Substitutions in a minibinder directed at bacterial beta-hydroxyacyl-ACP dehydratase

The binder covers a surface of beta-hydroxyacyl-ACP dehydratase, an enzyme of bacterial fatty acid synthesis, made up of an exposed strand edge, a largely hydrophobic patch beside it, and flanking loops. The structures and binding effects described here are all computational estimates, untested by experiment.

Target sequence: MDNDIRNEFEKGTAKPYNILPHSFPFVMLDKVLDVEKGRRGKGEKLVTCDDYPGRGDMFPQVLLLEASAQLSGIVSGREEGGYLAGMKNIHFEKNVMPGDVVEFESVMQGVFGGMYIFRVSARVGNETVMKGDIYLALA

Starting sequence of the 69-residue binder: GKRYRLTINAEPNPAAPPPRFEVSVSRPEILKDPEVRRSIEDVRAFAERLSAANGGRAYDMTYTVEEVN

Co-folded model of the target and the binder:
């Protein structure tokens, strides 16, 4: 599986940052990798000081959830959009700092009652910085 | 500084018009830490954005902050 997110952006066919209705300029995945639609995918984000102006070196950890929801939407293969409907046992274990490359993973667990369930995680190197389950309501 | 484990749970609550946002801390003195106060503000703002994105639907959201040693 060979994913080149730059080519998708240059062609105008990929919209990883606009899959959810609350797309904001704060968090945008830099790469989307190894996507098996309906199963799993990975994403990366290089954290910079400009990602959240006025906060110094403190990257708000809730933005990891927004990035995970964007990735999960892509993994779902549902292009009509949706929203983040729920969260279960989302743990933030470690702060993320400028210069960190955050690797996201989303694994689809199932579909129940119109809800798509994803197990998500974010890592910097070998250390987990966030993990848990999210629920997307997709059209 | 201290390290904290932060846990979020959220479920939609379509029958309860005012959203609920509850914060639980392991010890009251950790609320003196500006990092903890800022994280609480970030989660509250995130909860408001979720409600707005979902057509104003309310959520039952809990946010737990625990010291980790």

The binder's first strand pairs with the target backbone between Met87 and Phe92. Its second helix sets Phe46 against target Val62, Leu65, Glu66 and Met87, and Leu50 against target Leu84. Each design is made from and compared with the baseline, the best sequence so far. Residues belong to the binder unless marked as the target's.

The first design, p.Arg57Lys, alters a loop residue that grazes target Tyr83. Predicted binding is unchanged. Lysine keeps both the positive charge and the marginal contact, which probably makes the two interchangeable here.

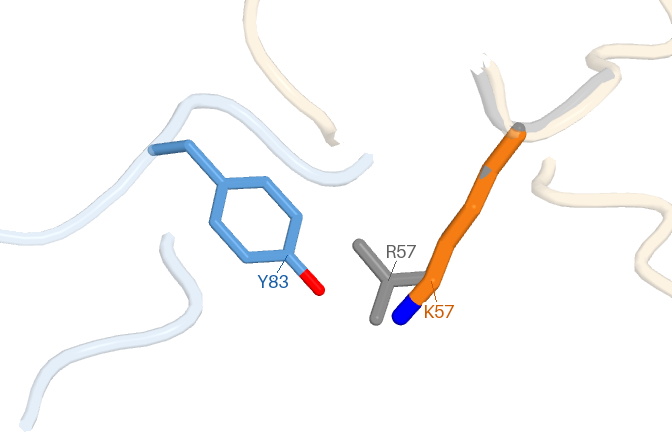
The p.Arg57Lys site beside target Tyr83, with the old side chain in gray overlaid on the new pose, the new one in orange and the target in blue. Dashes in these pictures mark polar contacts in a single prediction; the discussion ignores those that don't recur across predictions.

In p.Glu35Asp/p.Arg38Leu, the original glutamate hydrogen-bonds to target Asn95, and the arginine rests against target Arg55 despite their like charges. The pair is predicted to impair binding. The shorter Asp35 hardly reaches target Asn95, and Leu38 has no persistent partner. Lost contact seems to outweigh any relief of repulsion, though either substitution could be responsible.

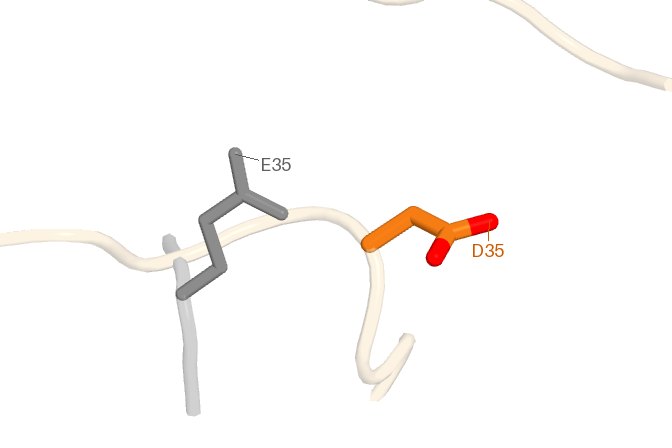
Overlay for p.Glu35Asp, with no target residue near enough to draw.

The design p.Glu35Met/p.Arg57Leu replaces the hydrogen-bond partner of target Asn95 and the arginine near target Tyr83. It is predicted to be neutral, and the starting sequence remains the baseline. Met35 lies against target Met58, while Leu57 makes no lasting contact. Nonpolar packing may compensate for the missing hydrogen bond.

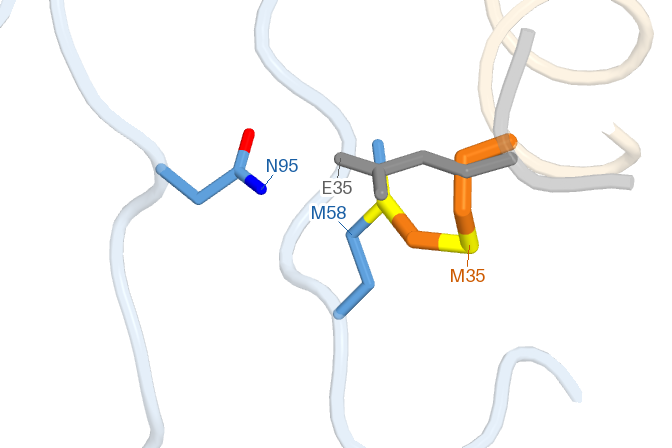
The p.Glu35Met site with target Met58 and Asn95.

The substitution p.Ala47Val enlarges a residue of the second helix that has no stable contact with the target. Predicted binding is improved, and this design becomes the baseline. Val47 makes no such contact either, but the pose shifts: Ile8 gains a backbone hydrogen bond with target Asn89, and Asp42 meets target Val62. The effect is presumably indirect, perhaps through altered packing within the binder.

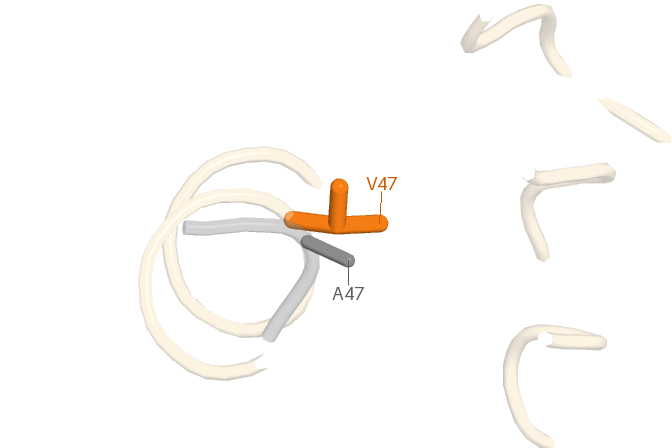
Overlay for p.Ala47Val, with no target residue within drawing range.

Both substitutions in p.Ile8Leu/p.Pro12Val lie in the first strand. Ile8 contacts target Met87 and Phe92 and pairs with the backbone of target Asn89 and Ile90, whereas Pro12 only brushes target Ala85. The combination is computed to be favorable and is carried forward. In a shifted pose, Leu8 retains target Ile90 and Phe92, while Val12 packs against target Tyr83 and Ala85 and forms a backbone hydrogen bond with the latter. Tyr63 reaches target Phe92, and Arg5 loses its salt bridge to target Glu93. Valine has the amide hydrogen that proline lacks, so extended strand pairing is a plausible explanation, although neither substitution is tested alone.

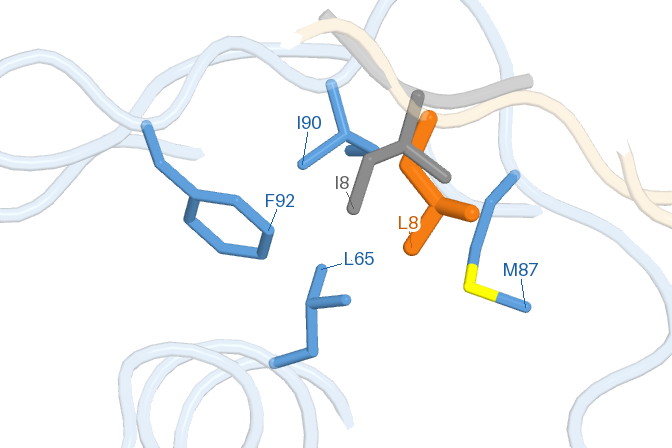
The p.Ile8Leu site among target Leu65, Met87, Ile90 and Phe92.

With p.Asn9Asp, a charge enters at a strand residue that hydrogen-bonds to the backbone of target Asn89. The predicted effect is neutral, so Asn9 stays. Aspartate preserves the bond, suggesting that it does not require a side-chain amide.

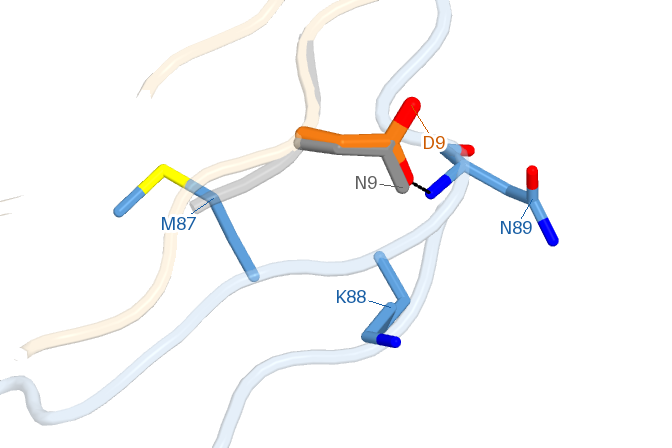
The p.Asn9Asp site with target Met87, Lys88 and Asn89.

The design p.Leu8Ile/p.Asn54Asp restores isoleucine where leucine engages target Ile90 and Phe92, and changes a loop asparagine lying against target Tyr83. Predicted binding is sharply reduced. Both positions keep their partners, but Tyr59 and Tyr63 lose their packing against target Ala85 and Phe92, respectively. A carboxylate may be costly to shield from water beside an aromatic ring, though its effect cannot be separated from that of the reversion.

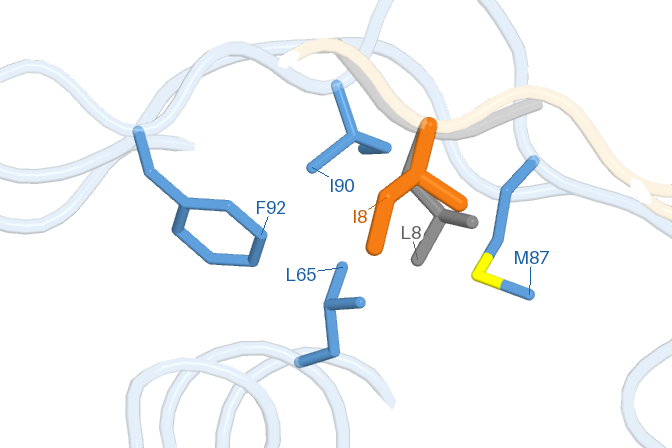
Overlay for p.Leu8Ile, showing target Leu65, Met87, Ile90 and Phe92.

In the second helix, p.Ser39Asn replaces a serine in faint contact with target Gln61. It is predicted to be deleterious. Asn39 only skims target Met58 and Gln61, the pose moves, and Arg49 loses its salt bridge to target Glu66. The larger side chain may displace the helix while offering little in return.

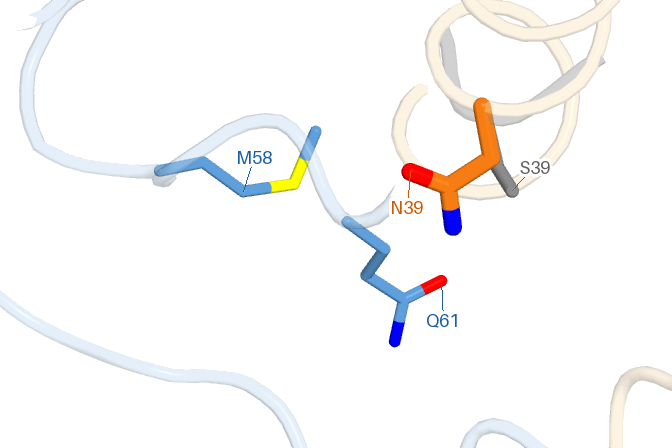
Overlay for p.Ser39Asn, showing target Met58 and Gln61.

The substitution p.Arg27Ser removes a loop charge that has no regular partner on the target. Predicted binding stays about the same. Ser27 is equally uninvolved, as expected of a position outside the interface.

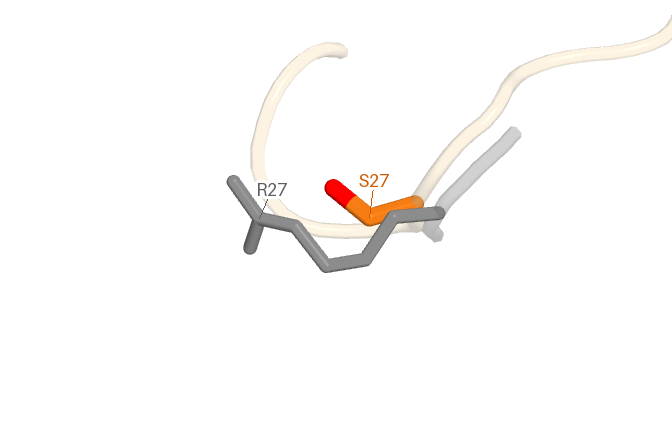
The p.Arg27Ser site, with no target residue close enough to show.

In p.Asp42Phe/p.Ala53Ile, hydrophobic residues replace a helix aspartate that forms a salt bridge with target Arg55 and an alanine that just reaches target Pro21. The result is computed to be unfavorable. Phe42 leans on target Pro60, and Ile53 finds no consistent contact. The new packing probably fails to repay the lost salt bridge, although Ile53 may also contribute.

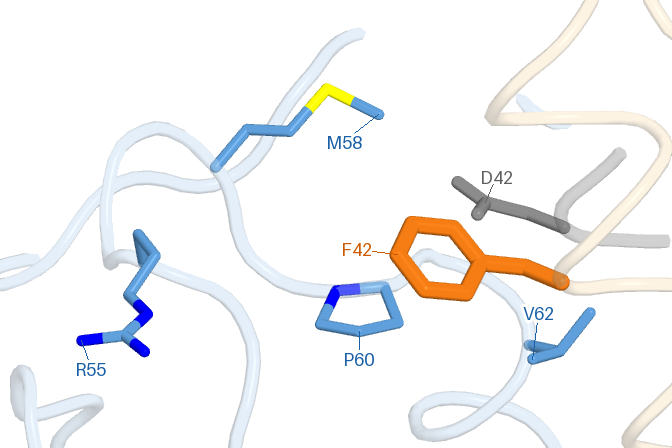
The p.Asp42Phe site with target Arg55, Met58, Pro60 and Val62.

The design p.Pro18Glu exchanges a loop proline that makes no sustained contact with the target. It is predicted to be beneficial, and Glu18 joins the baseline. The glutamate also stays off the target; elsewhere, Phe46 gains packing with target Leu84 and Val12 loses it with target Tyr83. These contacts do not clearly explain the gain.

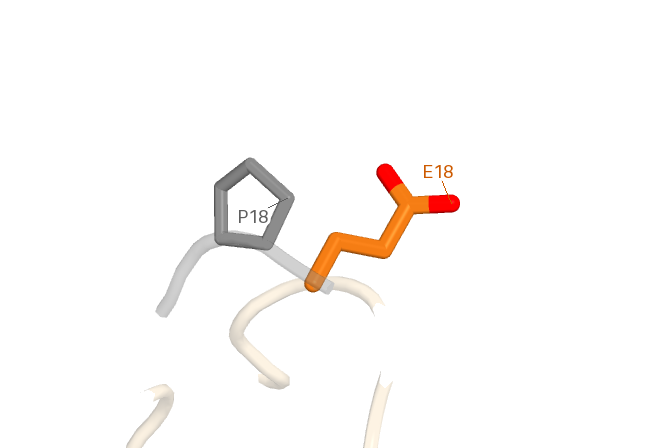
The p.Pro18Glu site, with no target residue near enough to appear.

The pair p.Asp42Glu/p.Tyr59Thr lengthens the salt-bridge partner of target Arg55 and shortens a third-strand tyrosine that covers target Ala85 and hydrogen-bonds to the backbone of target Leu84. It is predicted to impair binding severely. Glu42 forms no bridge and merely grazes target Pro60 and Val62, while Thr59 has no stable contact. Either loss, or both, could account for the decline.

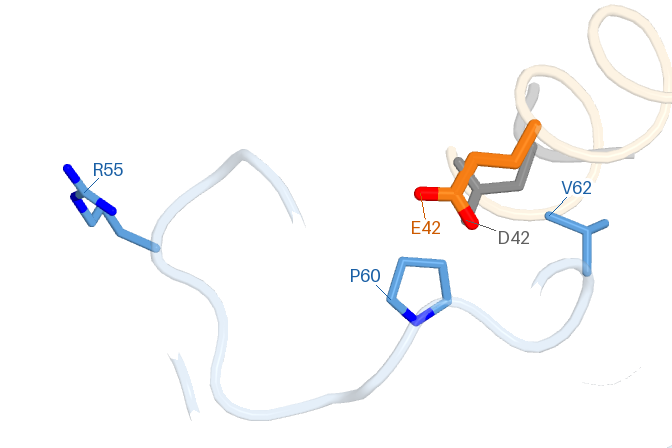
The p.Asp42Glu site with target Arg55, Pro60 and Val62.

In p.Leu6Tyr/p.Asn9Asp, the original leucine engages target Phe92 through both packing and backbone pairing, and the asparagine bonds to the backbone of target Asn89. Predicted binding is unchanged. The new residues maintain all of these interactions, consistent with a strand pairing that tolerates some side-chain variation.

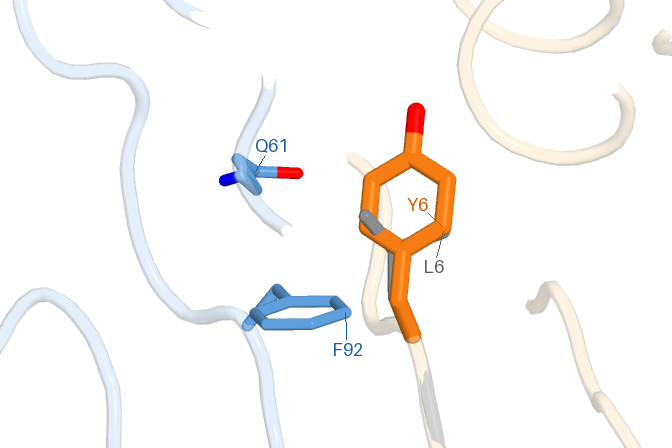
The p.Leu6Tyr site with target Gln61 and Phe92.

The design p.Asn9Asp/p.Arg38Phe again alters the partner of target Asn89, now together with the arginine lying against target Arg55. Predicted binding is reduced. Asp9 keeps its hydrogen bond, and Phe38 contacts target Arg55 and Met58. Because Asp9 appears neutral in earlier designs, suspicion falls on Phe38, although its contacts reveal no obvious defect.

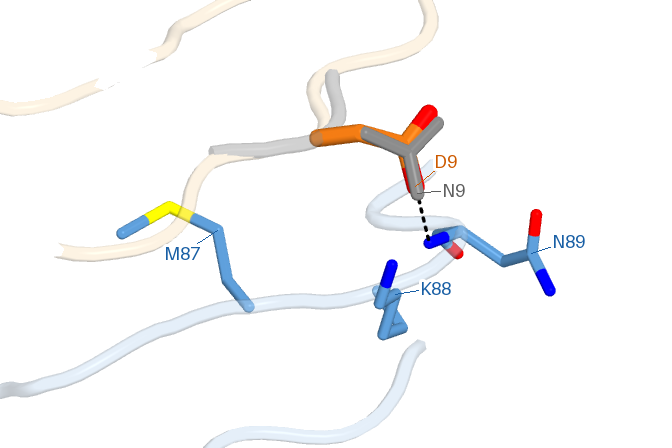
Close view of p.Asn9Asp beside target Met87, Lys88 and Asn89.

The substitution p.Arg57Glu reverses the charge of the loop residue at the edge of target Tyr83. It is predicted to be neutral. Glu57 has no enduring contact, and with lysine and leucine also tolerated, this position seems to contribute little.

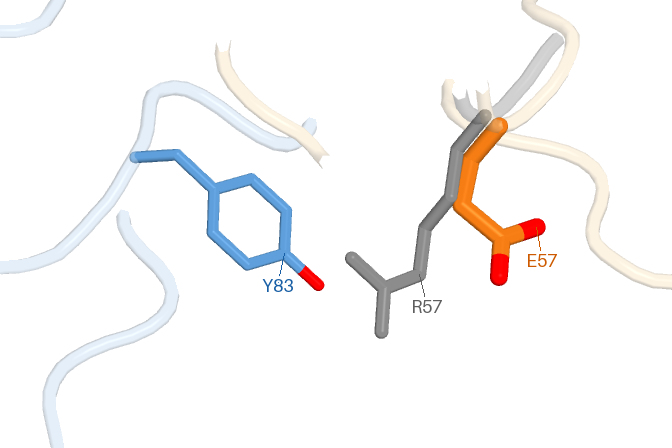
The p.Arg57Glu site near target Tyr83.

With p.Val43Ala, a helix residue packed against target Val62 is trimmed. Computed binding is essentially unaffected. Ala43 scarcely reaches that valine, so the contact may be dispensable, or offset by new packing of Leu8 against target Met87 and of Asp42 against target Pro60.

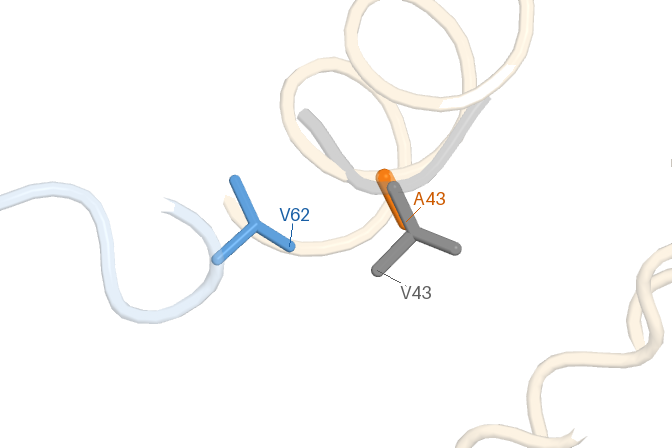
The p.Val43Ala site with target Val62.

The design p.Val12Tyr/p.Asp42Glu replaces the valine that pairs and packs with target Ala85 and the aspartate bridged to target Arg55. It is computed to be strongly unfavorable. Tyr12 holds the backbone hydrogen bond but loses the packing, and Glu42 lies against target Pro60 without the bridge. A new salt bridge from Arg38 to target Asp57 apparently does not compensate. Glutamate may be too long for this site, though the bulky tyrosine could share the cost.

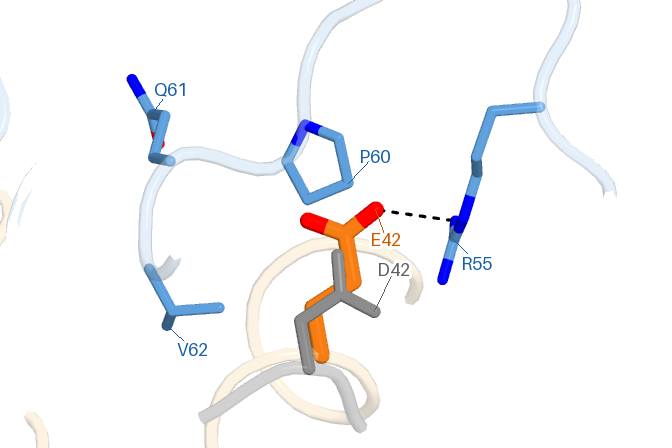
The p.Asp42Glu site with target Arg55, Pro60, Gln61 and Val62.

The best design overall is p.Ile8Leu/p.Pro12Val/p.Pro18Glu/p.Ala47Val. Its predicted binding is greatly improved over the start, and its interface is modelled with confidence.

Final sequence: GKRYRLTLNAEVNPAAPEPRFEVSVSRPEILKDPEVRRSIEDVRAFVERLSAANGGRAYDMTYTVEEVN

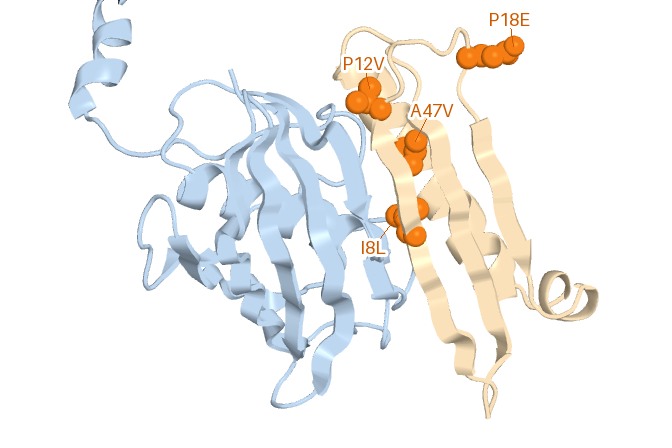
The final complex, with the target in pale blue, the binder in pale orange and the side chains that differ from the start as orange spheres.

The predictions favor a binder that extends the target's sheet, using the backbone at positions 6, 8, 10 and 12 to pair with target Phe92, Ile90, Met87 and Ala85. Leucine or tyrosine suits position 6, and asparagine or aspartate suits position 9. Leucine at 8 and a compact, strand-forming valine at 12 are favored together. Alongside the strand, the large hydrophobic Phe46 and Leu50 cover the patch formed by target Leu20, Val62, Leu65, Leu84 and Met87, although neither is varied here. Tyr59 and Tyr63 add aromatic packing at target Ala85 and Phe92. At the polar rim, the models prefer a short acid at 42 facing target Arg55, arginine at 38, and a long side chain at 35. Val47 and Glu18 are predicted to help without direct contact.

The predictions argue against replacing Asp42, even with glutamate, against hydrophobic residues at 38, and against Tyr12, Asp54 or Thr59, with the caveat that all of this evidence comes from paired substitutions. Asparagine in place of the small Ser39 is computed to be unfavorable on its own.